User: On the target Cia2, from Giardia, what catches my eye is a cysteine on a strand, sitting among arginines and lysines. I want to learn what a small three-helix binder needs in order to hold that patch. Here are the sequences.
Target, Cia2: MAPHAPYTAGPFFNRGRPEDYEPITPEEVFDIIRSVRDPEHMNMTLEDLRVVNLNDITVMDEQGLVRVVYTPTTPTCSLGSIIGLSLKIKLDRCLPRRFCSVVYCKDGTHENAISLNKQINDKERALAALTNKNIASVVNTAIRI
Starting binder: SEDEEFWDRQSAMVKAFAKWARANGLELSDDMSDADIMFAVFDFLAANKGDPKIQQSFRDAMAKARQ

Predicted structure:
């Protein structure tokens, strides 16, 4: 097994290499996602609209887990799932490969929150949505830097 | 494709979450979404932050799924 196996237990030969470990913080996750654009307001960021907030980000670095809870701008936002998909793709592209993320629409903030959360986190539903060229274009534009 | 690879990894991680959760006594209902399962595991790990056997068990399970 290579010394860089994905779990935290490395070979004993690799003890004492502190430069190889760089923990991810909620602030760093926020920095990744704060600039994502709102698909209904492409001139505004999710930070600007308070869709994403530092306090709604949890990181378990040793476990390789990130949880981001987001709040759509209105309870009837028609692009609520696009926001979630944009966040997941941005996190996947910017976080180290050892991380698994969950993106979740905050309970009570959208009339269809349960359905959105299924769409965002279900492989078949997410891929079906991203097969749509218009949706894919919106997502890619929203997450560009 | 990059999107397909991402979602394959996501799918593998959720299966690992569910398997690990059941082995550790979490009751997962049939109507829980992938997000619900991930949230439950996240909360369980947080509640058991002081149990190093639970934390290591999860890390071991996830290392296998992350291959």

Advisor: That cysteine is the target's Cys100. Around it lie basic residues (Arg67, Lys88, Arg93, Arg97, Arg98, Lys123) and greasy ones (Leu65, Val102, Leu127, Leu130). The starting binder lays acids near the basic residues and large hydrophobic side chains over the greasy ones. Everything we discuss, structures and binding outcomes alike, is computed; none of it has been measured.

User: Then the starting binder is the incumbent. Its Glu5, on helix 1, forms a salt bridge with the target's Arg97. Is aspartate in place of Glu5 likely to be harmful to binding?

Advisor: No, the predicted effect is neutral, and the incumbent stays. Asp5 hardly reaches Arg97. It keeps the negative charge on a shorter side chain, so the likely reading is that this salt bridge contributes little.

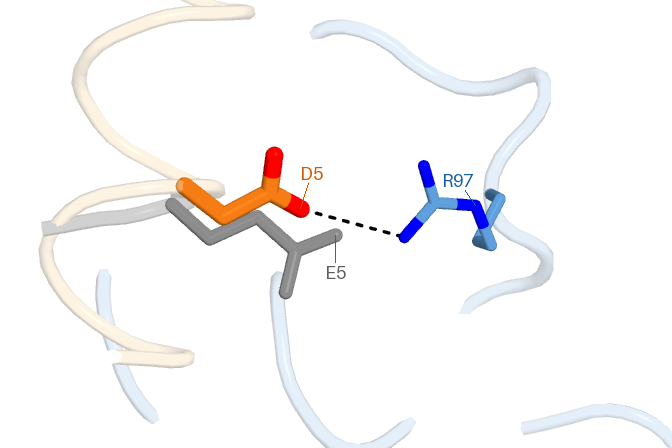
Aspartate in place of the binder's Glu5 near the target's Arg97, with the old side chain in gray, the new one in orange and the target in blue. Dashes in these pictures mark polar contacts in a single prediction; the description keeps to bonds found in a majority of the models.

User: Phe42, on helix 2, spreads over the target's Thr58, Met60, Leu65, Val66 and Arg67. Can you tell me whether the design with leucine in place of Phe42 is better, worse or the same as the incumbent for binding?

Advisor: Worse, by prediction, so Phe42 stays. Leu42 still meets Met60, Leu65 and Arg67 but gives up Thr58 and Val66. Leucine is greasy too, so its different size and shape are the likelier problem.

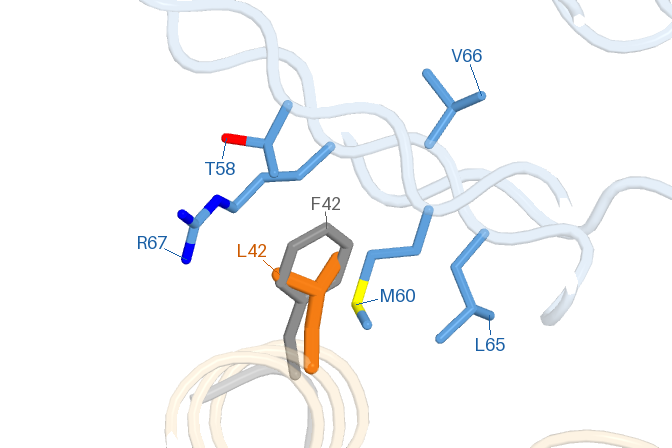
Leucine in place of the binder's Phe42, beside the target's Thr58, Met60, Leu65, Val66 and Arg67.

User: Next is Met13 on helix 1, which rests against that cysteine, Cys100. Which way does the affinity move with lysine in place of Met13?

Advisor: Downward, according to the model, and the incumbent is unchanged. Lys13 still touches Cys100, and its side chain hydrogen-bonds to the backbone of Arg97 and Phe99. Those new bonds don't rescue it, perhaps because a positive charge is arriving beside Arg97 and Arg98.

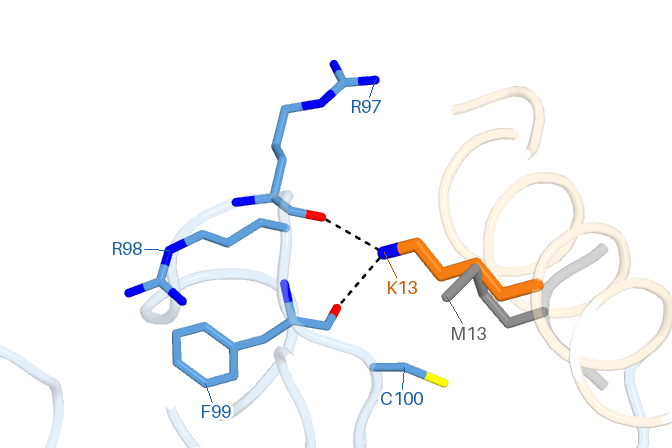
Lysine in place of the binder's Met13, near the target's Arg97, Arg98, Phe99 and Cys100.

User: Now a design with two substitutions: glutamine in place of Met38 and tyrosine in place of Phe58. Met38, on helix 2, touches the target's Val102; Phe58, on helix 3, covers Gln63 and Leu65. Before I order it, does the pair hurt binding?

Advisor: Yes, binding is predicted to suffer, and neither change is kept. Gln38 still touches Val102, while Tyr58 keeps its neighbors and adds a hydrogen bond to the backbone of Gln63. Both changes bring polarity to greasy positions, which may be the cost, but the pair can't be split to say which one matters.

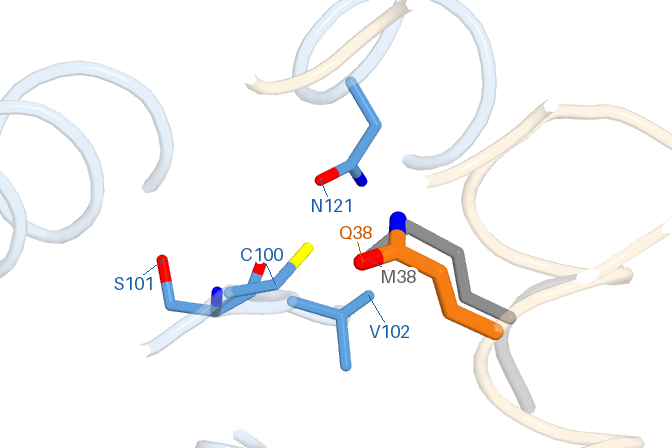
Glutamine in place of the binder's Met38, near the target's Cys100, Ser101, Val102 and Asn121.

User: Phe39, also on helix 2, lies against the target's Arg67, Val69 and Tyr104. Methionine in place of Phe39: keep or toss?

Advisor: Keep; predicted binding improves, and this design becomes the incumbent. Met39 holds on to Arg67 and Tyr104 and exchanges Val69 for Val102. A slimmer, more flexible side chain may settle more easily here than a rigid ring.

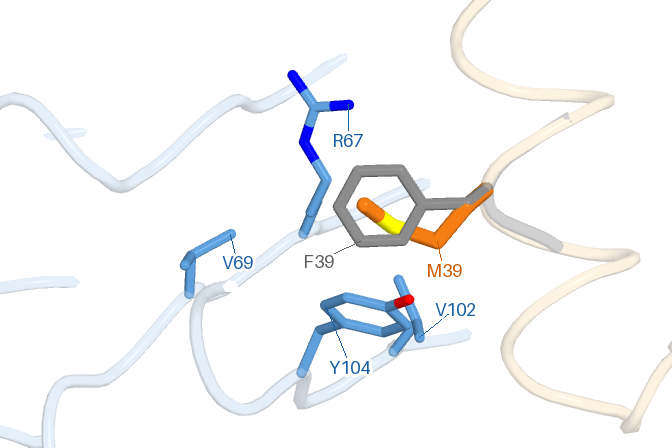
Methionine in place of the binder's Phe39, among the target's Arg67, Val69, Val102 and Tyr104.

User: So Met39 is carried forward. Near the start of helix 1, Asp3 forms a salt bridge with the target's Arg93, though it also sits close to Asp92, which has the same charge. Would tyrosine in place of Asp3 bind more tightly or more loosely than the incumbent?

Advisor: Neither; the model expects it to bind about as well, so Asp3 remains. Tyr3 turns to Ile89 and Leu130 and hydrogen-bonds to Asn140. It looks like an even trade, with a charge pair given up for greasy contact and a new hydrogen bond.

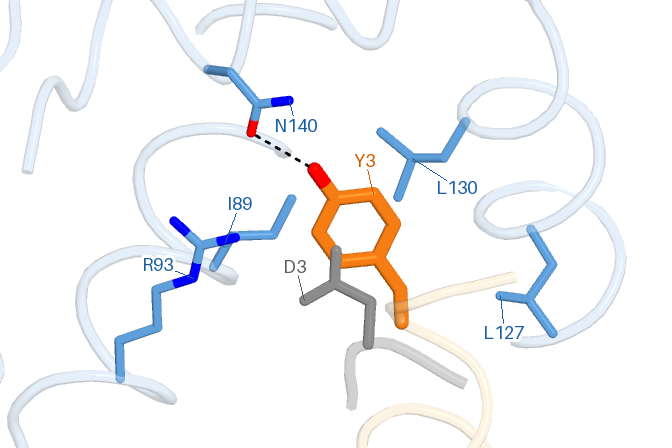
Tyrosine in place of the binder's Asp3, near the target's Ile89, Arg93, Leu127, Leu130 and Asn140.

User: Another double: alanine in place of Gln10 and isoleucine in place of Gln55. Gln10, on helix 1, hydrogen-bonds to the target's Lys88, and Gln55, on helix 3, to Gln63. Is that likely to be harmful?

Advisor: Yes, and severely: the design is predicted to be far worse, and the incumbent stands. Ala10 has no steady contact with the target, and Ile55 only rests against Gln63. Both substitutions remove a side chain that can hydrogen-bond, which probably hurts. The binder's Arg59 also loses its salt bridge with Glu62, and the blame can't be divided between the two positions.

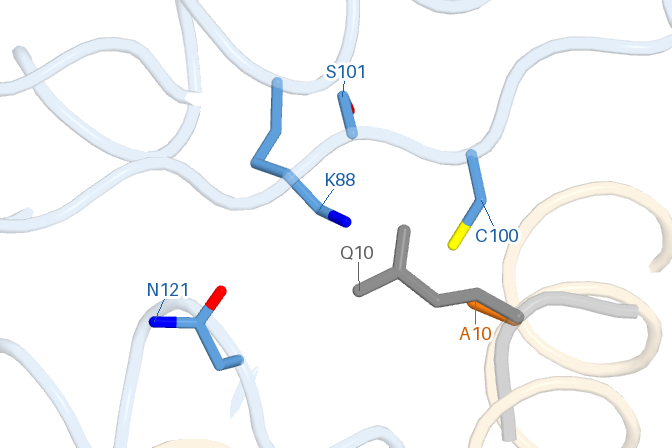
Alanine in place of the binder's Gln10, near the target's Lys88, Cys100, Ser101 and Asn121.

User: Let me bring back tyrosine in place of Asp3, this time with isoleucine in place of Phe42. Asp3 still pairs with Arg93, and Phe42 still covers Thr58, Met60, Leu65, Val66 and Arg67. Is this design better, worse or the same as the incumbent?

Advisor: Better, by prediction, and both substitutions carry forward. Tyr3 again meets Ile89, Leu130 and Asn140, while Ile42 touches only Arg67. Nearby, the binder's Glu2 picks up a salt bridge with Arg93. Tyr3 alone left predicted binding level, so the gain seems to need Ile42, although Ile42 hasn't been tried by itself. The contacts don't explain why covering less of the target should help.

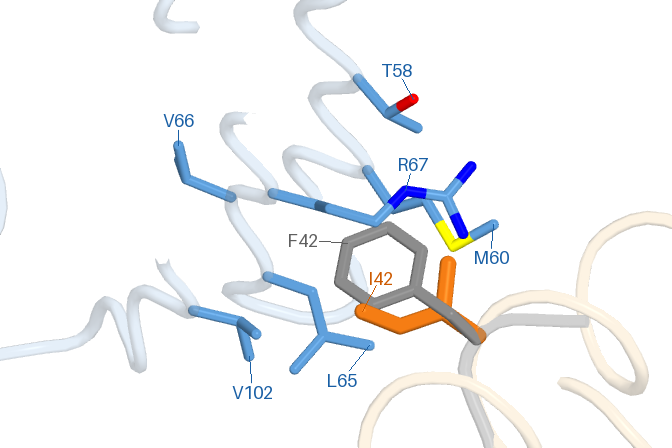
Isoleucine in place of the binder's Phe42, near the target's Thr58, Met60, Leu65, Val66, Arg67 and Val102.

User: The incumbent now has Tyr3, Met39 and Ile42. Met39 touches the target's Arg67 and Tyr104. Which way does affinity go if I reverse that earlier change, with phenylalanine in place of Met39?

Advisor: Downward, the model predicts, so Met39 stays. Phe39 regains Val69, keeps Arg67 and Tyr104, and its backbone hydrogen-bonds to Arg67. Extra contact doesn't pay here; as before, the bulky, rigid ring probably fits less well than methionine.

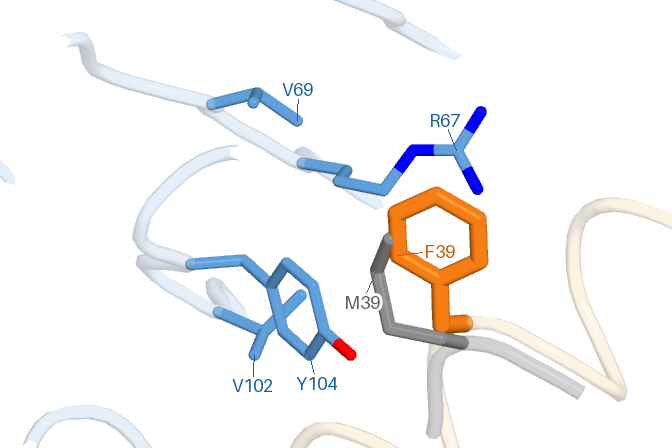
Phenylalanine in place of the binder's Met39, among the target's Arg67, Val69, Val102 and Tyr104.

User: On helix 1, Trp7 covers the target's Leu85, Lys88, Ile89, Lys123, Ala126, Leu127 and Leu130, and its side chain hydrogen-bonds to the backbone of Ile120. Suppose I put tyrosine in place of Trp7 and asparagine in place of Gln55, which hydrogen-bonds to Gln63. Does that hurt binding?

Advisor: No, the pair is predicted to be essentially neutral, and the incumbent stays. Tyr7 loses Leu85, Ile89 and Leu130 but keeps the bond to Ile120's backbone. Asn55 hydrogen-bonds to both Glu62 and Gln63. Each replacement resembles the original, one aromatic with a polar group and the other an amide, which may be why little changes.

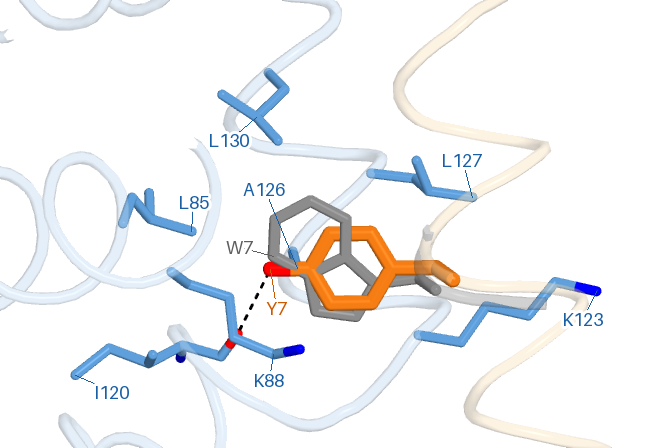
Tyrosine in place of the binder's Trp7, near the target's Leu85, Lys88, Ile120, Lys123, Ala126, Leu127 and Leu130.

User: Tyr3 rests on Ile89 and Leu130 and hydrogen-bonds to Asn140. Phenylalanine in place of Tyr3: keep or toss?

Advisor: Either; predicted binding is unaffected, and Tyr3 remains by default. Phe3 loses the bond to Asn140 but adds Ala126 and Leu127 to its greasy contacts. The ring probably matters more than the hydroxyl.

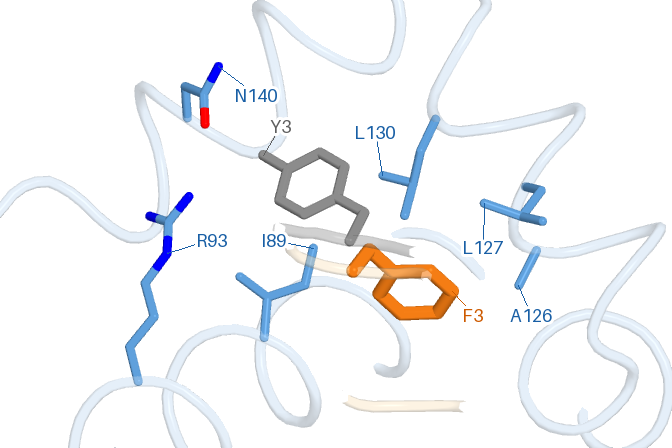
Phenylalanine in place of the binder's Tyr3, near the target's Ile89, Arg93, Ala126, Leu127, Leu130 and Asn140.

User: Still on helix 1, Phe6 touches the target's Ile89, Asp92 and Arg93, and Gln10 hydrogen-bonds to Lys88 and Asn121. With tryptophan in place of Phe6 and serine in place of Gln10, does the binder hold more tightly or more loosely than the incumbent?

Advisor: More loosely, by prediction, so both originals stay. Trp6 shifts to Lys88 and Asp92, with a hydrogen bond to Asp92, while Ser10 has no steady target contact. Serine is polar but short, so lost reach at position 10 may contribute. The larger ring at position 6 may be at fault instead, and nothing separates the two.

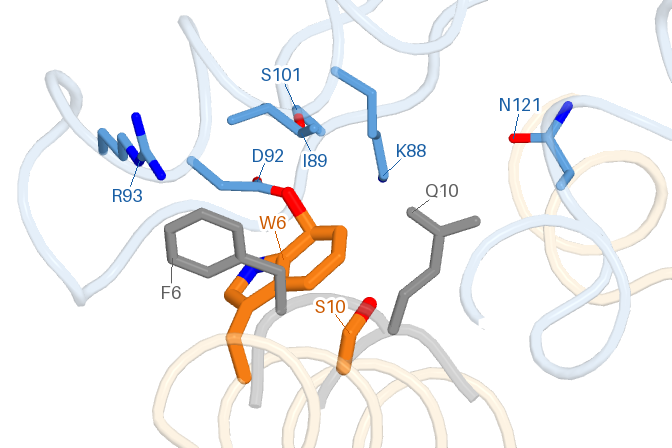
Tryptophan in place of the binder's Phe6 and serine in place of Gln10, near the target's Lys88, Ile89, Asp92, Arg93, Ser101 and Asn121.

User: Back to Glu5 and its salt bridge with Arg97. Is glutamine in place of Glu5 likely to be harmful?

Advisor: No, likely neutral in the predictions, and the incumbent is unchanged. Gln5 has no steady contact with the target. Removing the charge costs nothing noticeable, which again suggests that the salt bridge adds little.

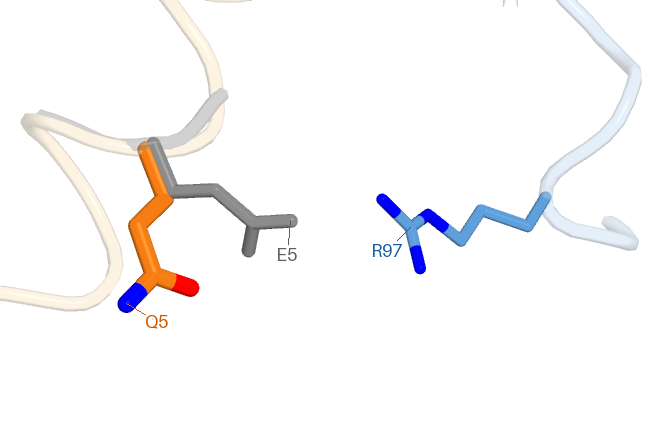
Glutamine in place of the binder's Glu5, near the target's Arg97.

User: And aspartate in place of Glu5, now that the rest of the binder has changed? Glu5 still pairs with Arg97. Is that design better, worse or the same?

Advisor: The same, as far as the model can tell, so Glu5 stays. This time Asp5 does keep the salt bridge with Arg97. With the bridge or without it, predicted binding hardly moves at this position.

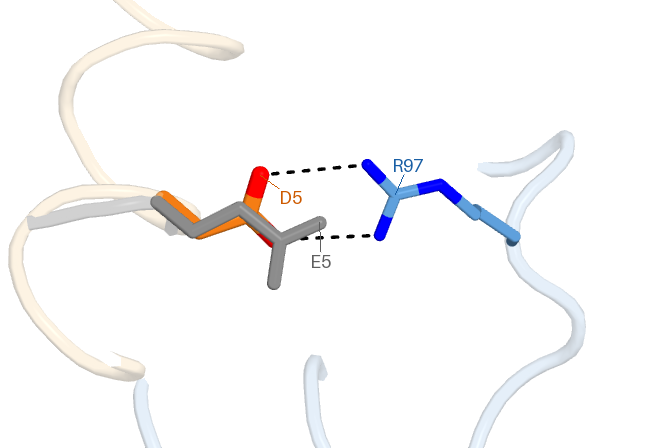
Aspartate in place of the binder's Glu5 in the later incumbent, near the target's Arg97.

User: Phe58, on helix 3, lies over Gln63 and Leu65. Which way does affinity move with asparagine in place of Phe58?

Advisor: Nowhere; it is predicted to stay put, and so does the incumbent. Asn58 loses Leu65 and only grazes Gln63. Giving up a large greasy side chain for a small polar one would usually cost something, so Phe58 probably carries little of the predicted binding.

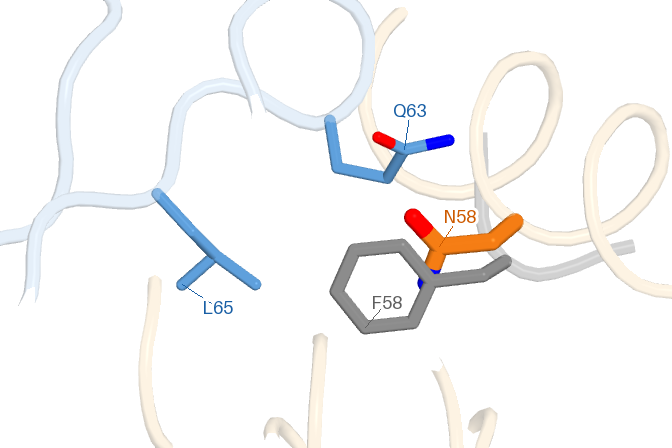
Asparagine in place of the binder's Phe58, near the target's Gln63 and Leu65.

User: One more double: methionine in place of Trp7, with its broad greasy contacts and its bond to Ile120's backbone, and tryptophan in place of Ile42, which touches Arg67. Does it hurt binding?

Advisor: Yes, badly: the design is predicted to be far worse, and neither substitution is kept. Met7 retains only Lys123 and Ala126. Trp42 spreads over Thr58, Met60, Leu65, Val66 and Arg67, yet that wide contact doesn't compensate. Losing the aromatic ring at position 7 is a plausible cause, but a poor fit for the bulky Trp42 could be another.

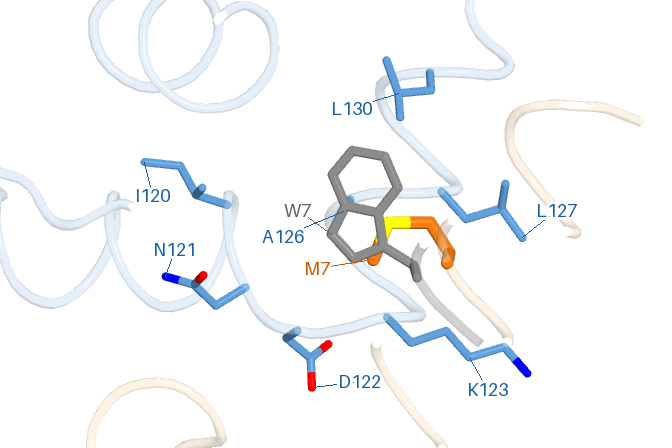
Methionine in place of the binder's Trp7, near the target's Ile120, Asn121, Asp122, Lys123, Ala126, Leu127 and Leu130.

User: Which design comes out on top?

Advisor: The incumbent with Tyr3, Met39 and Ile42, predicted to bind far better than the starting binder.
Best binder: SEYEEFWDRQSAMVKAFAKWARANGLELSDDMSDADIMMAVIDFLAANKGDPKIQQSFRDAMAKARQ

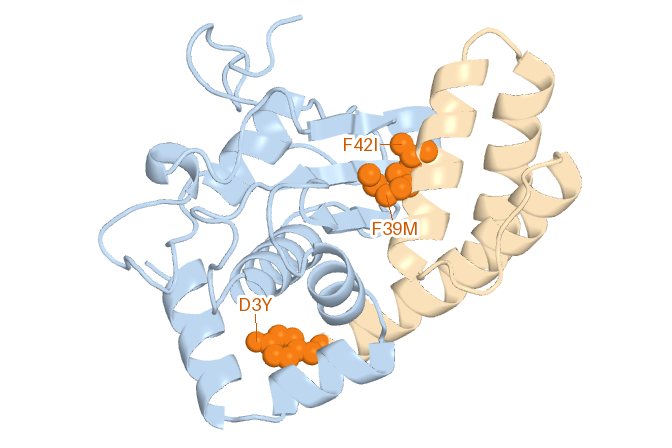
The whole complex, with the target in pale blue, the binder in pale orange, and the side chains at positions 3, 39 and 42 as orange spheres.

User: So what does this target want from a binder?

Advisor: The predictions favor an aromatic side chain at position 7, lying over Leu127 and Lys123 and bonding to Ile120's backbone. Tyrosine seems to serve there as well as tryptophan, while methionine appears only in a pair that fails badly. At position 10 they favor glutamine, long enough to reach Lys88 and Asn121. Alanine and serine both lose that contact in designs predicted to be weaker, though each comes with a second change.

Position 39, against Arg67 and Tyr104, has the clearest lesson: methionine is predicted to beat phenylalanine in both directions. Position 42 accepts isoleucine, at least alongside Tyr3. Leucine is predicted to do worse than phenylalanine there, and tryptophan comes only in a failing pair, so shape seems to count for more than the area covered. Position 13, against Cys100, should stay greasy, without lysine's positive charge.

Other positions are more forgiving. Position 3 takes aspartate, tyrosine or phenylalanine at similar predicted strength. Position 5 tolerates glutamate, aspartate or glutamine, and position 58 tolerates asparagine. At position 55, a side chain that can hydrogen-bond to Gln63 looks the safer choice, but it was changed only in pairs.

Asp8 and Asp43 form salt bridges with the target's Lys123 and Arg67. They suit a basic surface, but neither has been varied, so their worth remains open. Above all, the predictions favor keeping added positive charge away from the arginines, and they give no reason to assume that a bigger side chain or more contact brings stronger predicted binding.